Designing a nanobody against a SPOR domain-containing protein

This site poses a problem of mixed chemistry: acidic and basic side chains lie among small nonpolar patches and exposed backbone, so a binder must match charge, shape and hydrogen bonding together. The target is a SPOR domain-containing protein from Bacillota, possibly just one domain of it, and the binder is a nanobody. Every structure and every effect on binding described here comes from computer modelling, with nothing measured.

Target sequence: MAENNATEAQEPIKKAKAYEITSKAFEKRSEAAGEAAEAKIKGIAPVLVIEGGMYKLFYTTEPTKAAAEKLLKTIKDAGLSAEIKGLE

Starting nanobody: EVQLVESGGGLVQTGDSLRLSCAASGSTGIISRMAWFRQAPGKQRELVARVKSDGSTMYADFAKVRFTISRDTAKQTVYLQMSSLRPEDTAVYYCAVVDKGDIYWGQGTQVTVSS

Computed backbone of the complex, before any changes:
Amino acid sequence: MAENNATEAQEPIKKAKAYEITSKAFEKRSEAAGEAAEAKIKGIAPVLVIEGGMYKLFYTTEPTKAAAEKLLKTIKDAGLSAEIKGLE
Amino acid sequence: EVQLVESGGGLVQTGDSLRLSCAASGSTGIISRMAWFRQAPGKQRELVARVKSDGSTMYADFAKVRFTISRDTAKQTVYLQMSSLRPEDTAVYYCAVVDKGDIYWGQGTQVTVSS
């Protein structure tokens, strides 16, 4: 499944169910940045984001629950924090 | 079905400003989330900013100072005001909205920033 090439961005899908994957919230930017650097070493390229004064890593939005759970497992197996949320 | 039309991209110089717009049609209610993503050549698509129906925002760290996301609920339109543009902002910018649990994507608008 996930080789380094497999983590490249997918072409946008016009309509899909949306499952968002993020890290836990961090109080300090350096904590989030450290985890982002760790993820990048392992071939996972999250975006560092700011929401409500907290820092998070935004991984992706997946079109199916199965795809989201697979990526969630990959992130957690790498020792990184991750949460899955179905959007409404 | 929601349909999205992005506009406002173009070729600009370092330091310029641009305002991207994305008009959503076909929703019968308030769209819960509207967002901008971008994708540069050879890179993964990345979140730039998101605004929810309650007005709360999320910004990528690289965008927090130079970019402002806003929405006009009456027009169901999301904007991205980009200032102090740099060559690394060059990308295709995609509008995304979440309506009733479905995410919809625009076709993208090219932003090119020359030095």

Residues are numbered sequentially along each chain, without an antibody numbering scheme. Replacements are always in the binder, and target residues are labelled as such. Each design is built on and compared with the reference, the best design so far, which is initially the starting nanobody.

What follows from Y to F at position 59 together with G to L at position 101? In CDR2, Y59 forms a backbone hydrogen bond with target I50; in CDR3, G101 only grazes target K17, A18, L87 and E88.

Prediction: The design binds worse, and the reference stays. F59 keeps the backbone bond and L101 rests against target E88. Leucine may crowd the loop, but the two effects cannot be separated.

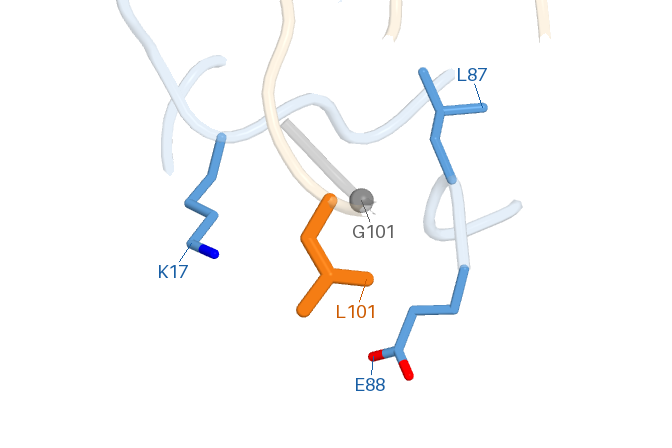
G to L at position 101 near target K17, L87 and E88, with the old side chain gray, the new one orange and target residues blue. The close-ups each come from a single predicted structure, whose polar contacts are dashed; the discussion ignores those that don't recur across predictions.

How does the binder fare with R to K at position 50 and D to E at position 102? R50 in CDR2 forms salt bridges with target E20 and E51, while D102 in CDR3 pairs with target K17 and lies against target K15.

Prediction: The pair is expected to reduce affinity. E102 still pairs with target K17, but K50 holds only target E20, and binder E1 loses its salt bridge to target K15. Lysine may be unable to span the acids as arginine's broad tip does, though either replacement could be responsible.

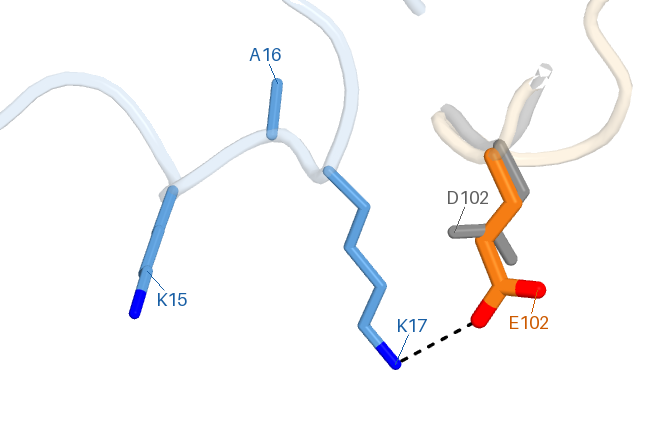
D to E at position 102, with target K15, A16 and K17.

What about K to R at position 52? This CDR2 lysine sits close to the like charge of target K85.

Prediction: Modelled affinity is essentially unchanged, and lysine stays. R52 reaches target E51, but the salt bridges from binder E1 and D102 disappear, so gains and losses may cancel.

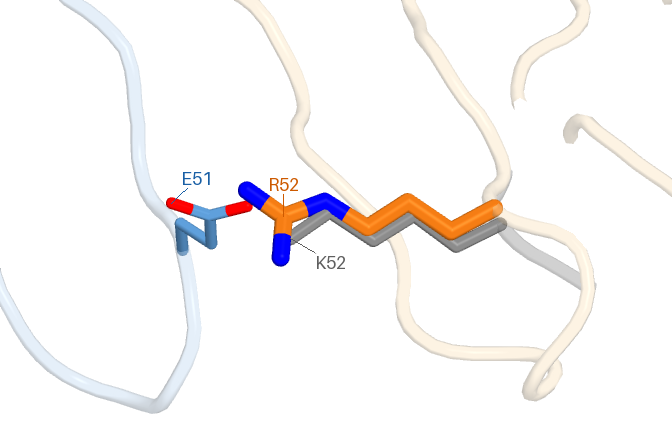
K to R at position 52, with target E51.

What does I to L at position 103 do? In CDR3, I103 packs against target A16 and A18 and bonds to the backbone of target A16.

Prediction: This replacement is expected to enhance affinity, and the design becomes the reference. L103 lies against target A18 and E62, although the backbone bonds from positions 103 and 105 are lost. Leucine branches farther from the backbone than isoleucine, which may let it settle more comfortably.

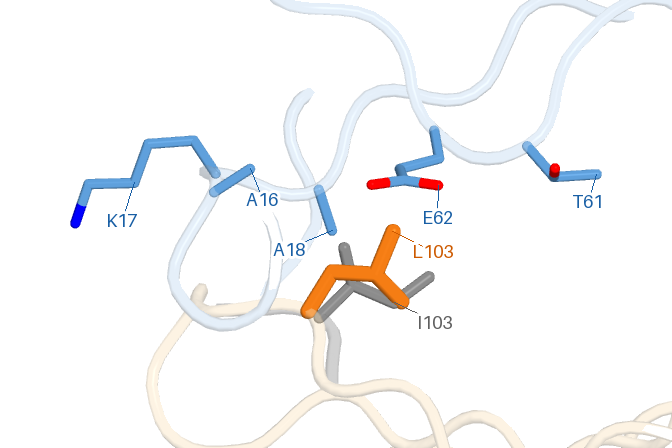
I to L at position 103, with target A16, K17, A18, T61 and E62.

What happens with D to L at position 102 plus L to N at position 103? D102 forms a salt bridge with target K17, and L103 contacts target A18 and E62.

Prediction: Computed binding is far weaker. The binder shifts on the target, L102 merely brushes target A16, and N103 finds no stable partner. Losing a charge pair and a nonpolar contact together probably loosens CDR3.

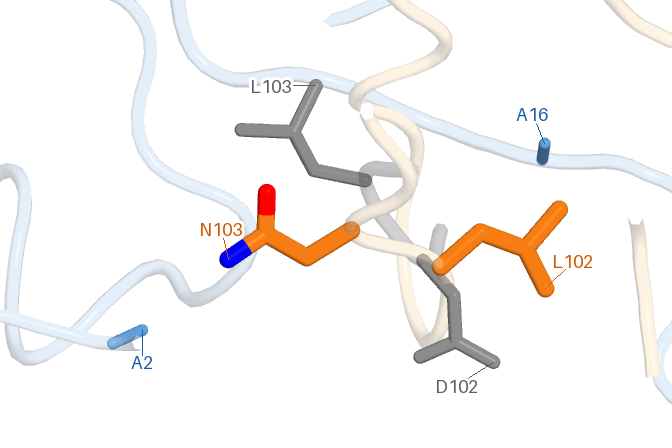
D to L at position 102 and L to N at position 103, with target A2 and A16 and the old binder overlaid on the new pose.

How does L to Y at position 103 compare? The leucine rests on target A18 and E62.

Prediction: The design is expected to bind much worse. Y103 touches target A18, T61 and L87 and regains the backbone bond to target A16, so the contacts do not explain the loss. A rigid ring may simply fit less well than leucine.

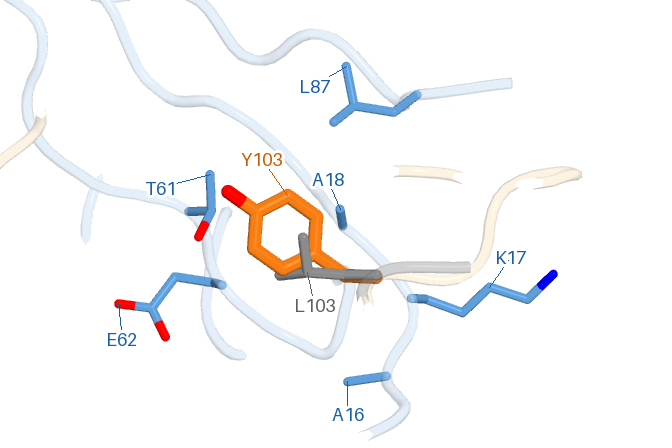
L to Y at position 103, with target A16, K17, A18, T61, E62 and L87.

What is the effect of R to H at position 50? The arginine bridges target E20 and E51.

Prediction: Affinity is expected to fall sharply. H50 hardly reaches target E51, and a new salt bridge from binder R33 to target E20 does not compensate. Histidine, shorter and mostly neutral, seems a poor partner for these acids.

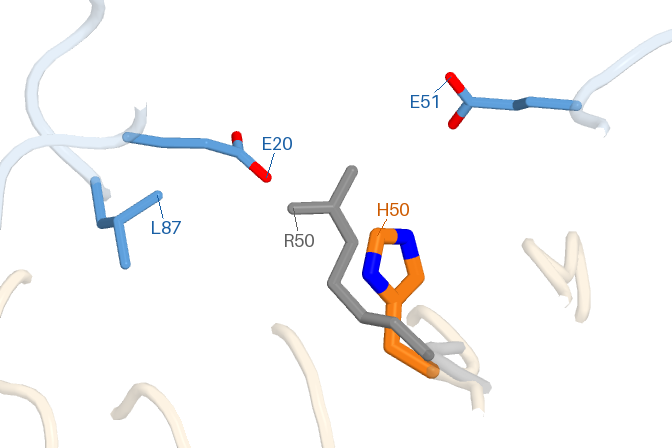
R to H at position 50, with target E20, E51 and L87.

What comes of M to F at position 58 with L to V at position 103? M58 in CDR2 lies across target V49 and E51, and L103 meets target A18 and E62.

Prediction: The design is expected to bind far worse. Its placement on the target is too uncertain for contacts to be read. A bulkier ring and a shorter side chain could each spoil the fit.

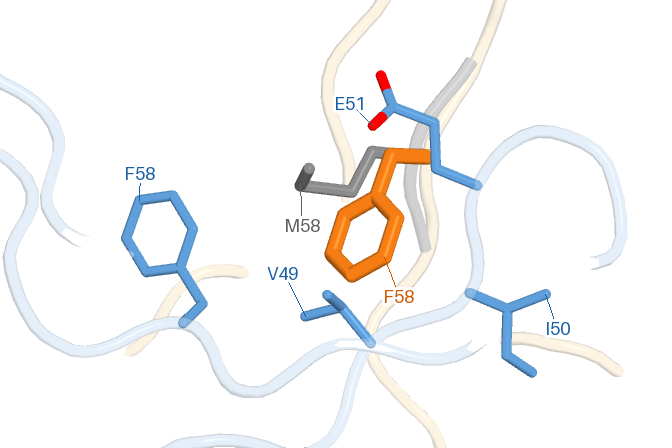
M to F at position 58, with target V49, I50, E51 and F58 and the variant overlaid on the earlier pose.

What does G to D at position 101 bring? In this reference, G101 makes a backbone hydrogen bond with target A18.

Prediction: A large drop in affinity is expected. D101 keeps that bond and touches target K17 and L87, but binder S32 in CDR1 loses its hydrogen bond to the backbone of target E88. The added side chain may nudge the neighboring loops out of position.

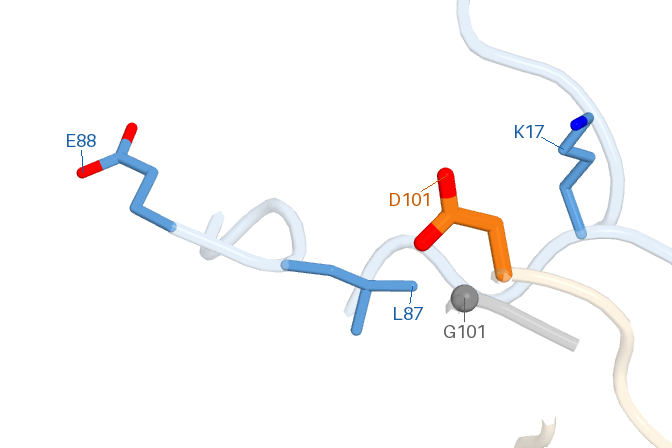
G to D at position 101, with target K17, L87 and E88.

How does Y to M at position 59 turn out? Y59 contacts target I50 through a backbone hydrogen bond.

Prediction: The design is expected to bind better and takes over as the reference. The backbone bond persists, while binder F62 now meets target V47 and L103 meets target T61. The benefit looks indirect: removing the ring may let the binder seat differently.

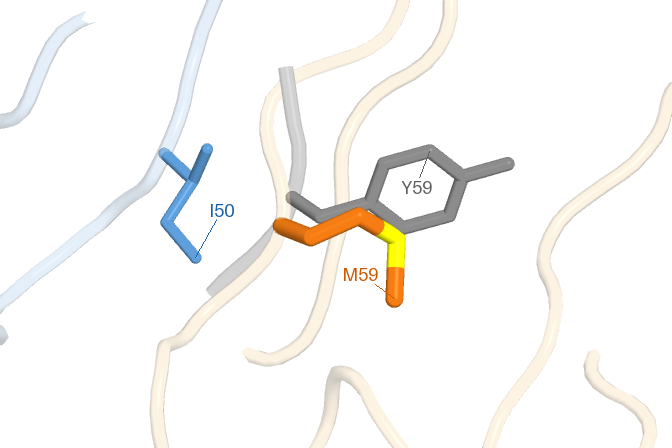
Y to M at position 59, with target I50.

What results from V to Q at position 98? This CDR3 valine packs against target L87.

Prediction: Glutamine is expected to reduce affinity greatly. It scarcely touches target L87, and the contacts from binder S32 to target E88 and from L103 to target T61 vanish. A polar amide is probably a poor match for the target's leucine.

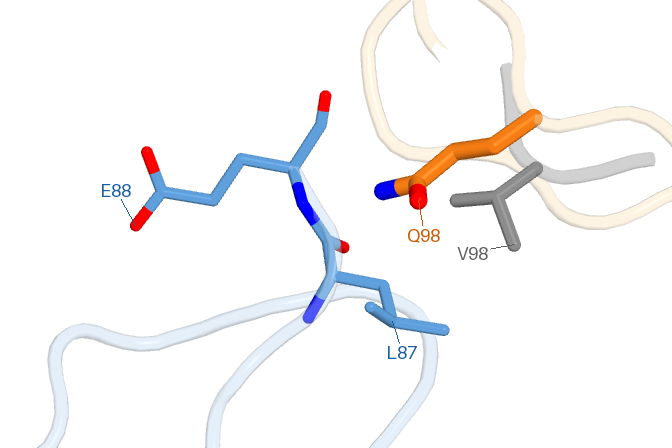
V to Q at position 98, with target L87 and E88.

What about M to I at position 58? The methionine covers target V49 and E51.

Prediction: The design is expected to bind much worse. I58 touches the same residues, but binder R50 loses its salt bridge to target E51. A branched side chain may disturb that acid where slender methionine does not.

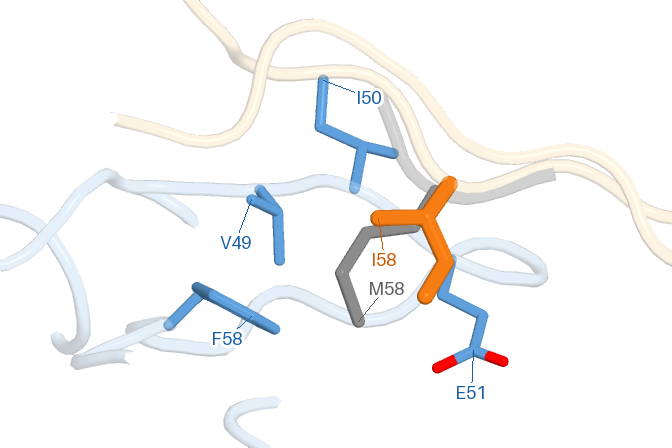
M to I at position 58, with target V49, I50, E51 and F58.

How does M to I at position 59 fare? M59 bonds through its backbone to target I50.

Prediction: Computed affinity stays about level, and methionine is retained. I59 makes the same bond, consistent with a position that works through its backbone and accepts either aliphatic side chain.

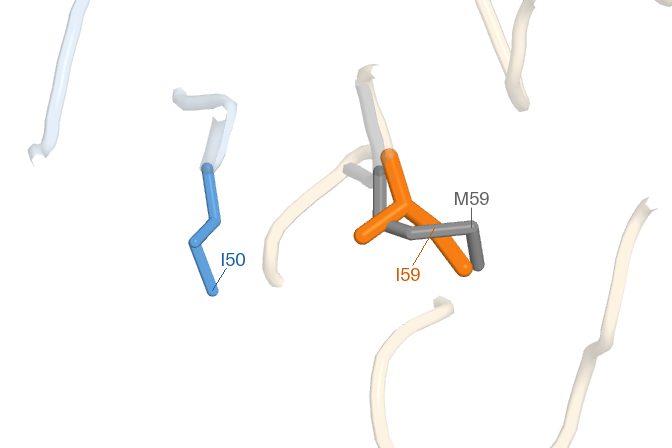
M to I at position 59, with target I50.

What follows from R to Y at position 33 and G to Y at position 101? R33 in CDR1 rests on target L87 near the like charge of target K85, and G101 bonds to the backbone of target A18.

Prediction: The combination is expected to reduce affinity. Y33 stays on target L87 and hydrogen bonds to target E20 and T61, while Y101 trades its backbone bond for packing on target A16 and E88. That trade may outweigh any gain at position 33, though neither replacement is tested alone.

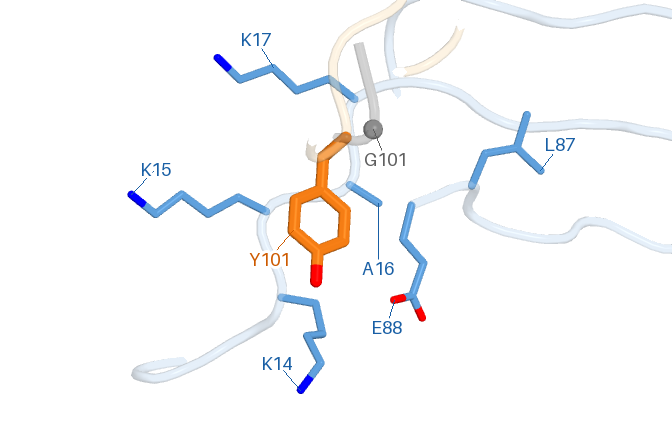
G to Y at position 101, with target K14, K15, A16, K17, L87 and E88.

What does G to H at position 101 do? The glycine's contact is its backbone bond to target A18.

Prediction: The design is expected to bind worse. H101 leans on target E88 and loses that bond, suggesting that a side chain hinders the loop's close approach.

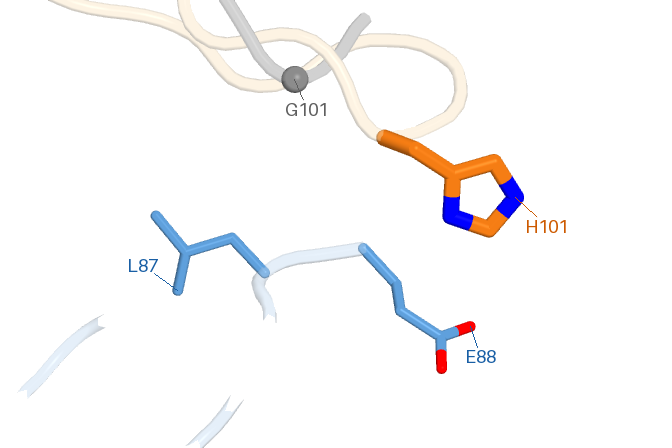
G to H at position 101, with target L87 and E88.

What happens with M to S at position 58? M58 packs over target V49 and E51.

Prediction: Modelled binding weakens greatly. S58 hydrogen bonds to target E51 but no longer reaches target V49. Taken with the isoleucine result, this suggests that both length and flexibility matter here.

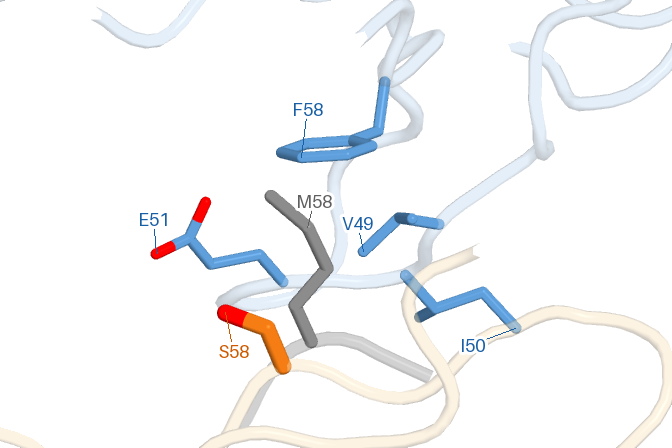
M to S at position 58, with target V49, I50, E51 and F58.

What comes of R to W at position 33 with K to R at position 52? R33 touches target L87, and both old residues sit near the positive charge of target K85.

Prediction: The pair is expected to enhance affinity and gives the new reference. W33 packs on target T61 and L87 and hydrogen bonds to target E20. R52 pairs with target E51 and lies against target K85. Tryptophan plausibly adds nonpolar surface while removing a repulsion. R52 alone made little difference in an earlier reference, which points toward W33, but the two may cooperate.

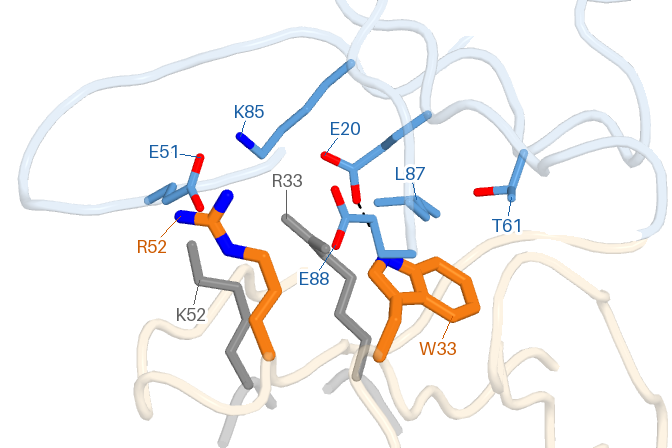
R to W at position 33 and K to R at position 52, with target E20, E51, T61, K85, L87 and E88.

How does G to L at position 101 fare on its own? G101 now makes backbone hydrogen bonds with target A18 and E88.

Prediction: The design is expected to bind far worse. L101 packs on and bonds to target K17 instead, while binder S32 lets go of target E88 and R52 of target E51. The extra bulk probably displaces the loop and its neighbors.

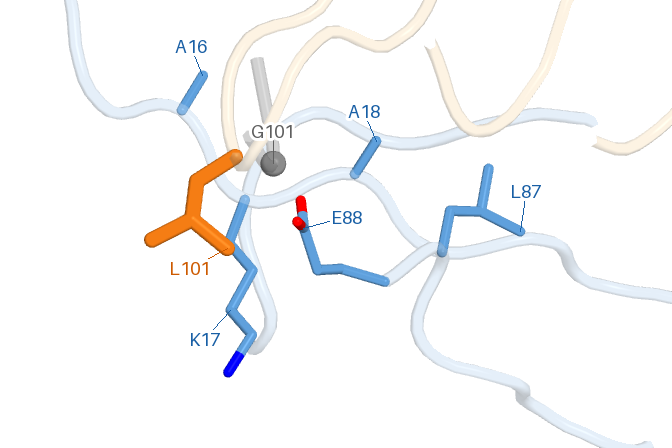
G to L at position 101, with target A16, K17, A18, L87 and E88.

And what of G to V at position 101? The glycine links to the backbones of target A18 and E88.

Prediction: Valine is expected to cut affinity steeply. It only skims target K17, and the contacts from binder R52 to target E51 and from L103 to target T61 are lost. Even a modest side chain seems too much here.

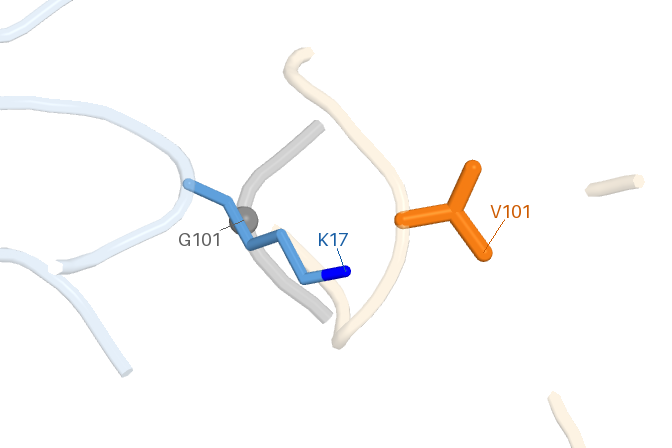
G to V at position 101, with target K17 and the old binder overlaid on the new pose.

The best design overall carries R to W at position 33, K to R at position 52, Y to M at position 59 and I to L at position 103. It is predicted to bind far better than the starting nanobody, and its interface is modelled with confidence.

Final nanobody: EVQLVESGGGLVQTGDSLRLSCAASGSTGIISWMAWFRQAPGKQRELVARVRSDGSTMMADFAKVRFTISRDTAKQTVYLQMSSLRPEDTAVYYCAVVDKGDLYWGQGTQVTVSS

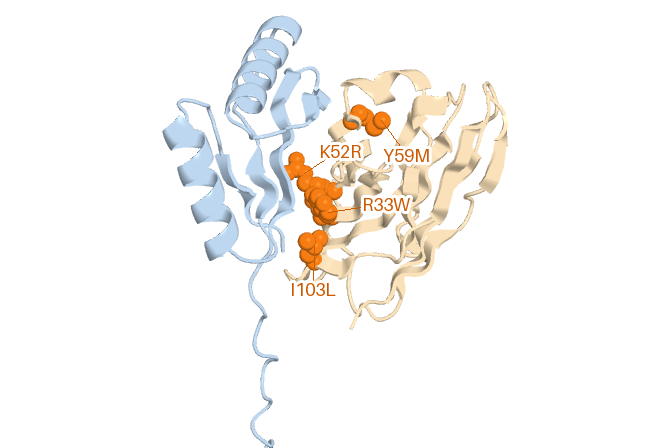
The whole final complex, with the target pale blue, the binder pale orange and side chains that differ from the start as orange spheres.

For this target, the predictions favor arginine at binder position 50 to span target E20 and E51, and tryptophan at 33, facing target E20, T61 and L87, together with arginine at 52. They favor nonpolar side chains of particular shapes: methionine at 58 over target V49, valine at 98 against target L87, and leucine at 103 by target T61. Position 59 bonds to target I50 through its backbone and does best with methionine or isoleucine. Position 101 is best left as glycine, whose backbone reaches target A18 and E88. Never varied, but present in the modelled interface, are binder F37 and L47 on target F58, D61 on target R29 and L48, and S32 on target E88.

The predictions argue against any of the tested side chains at 101, histidine at 50, a short or branched residue at 58, a polar amide at 98 and an aromatic ring at 103, even where the replacement adds new contacts.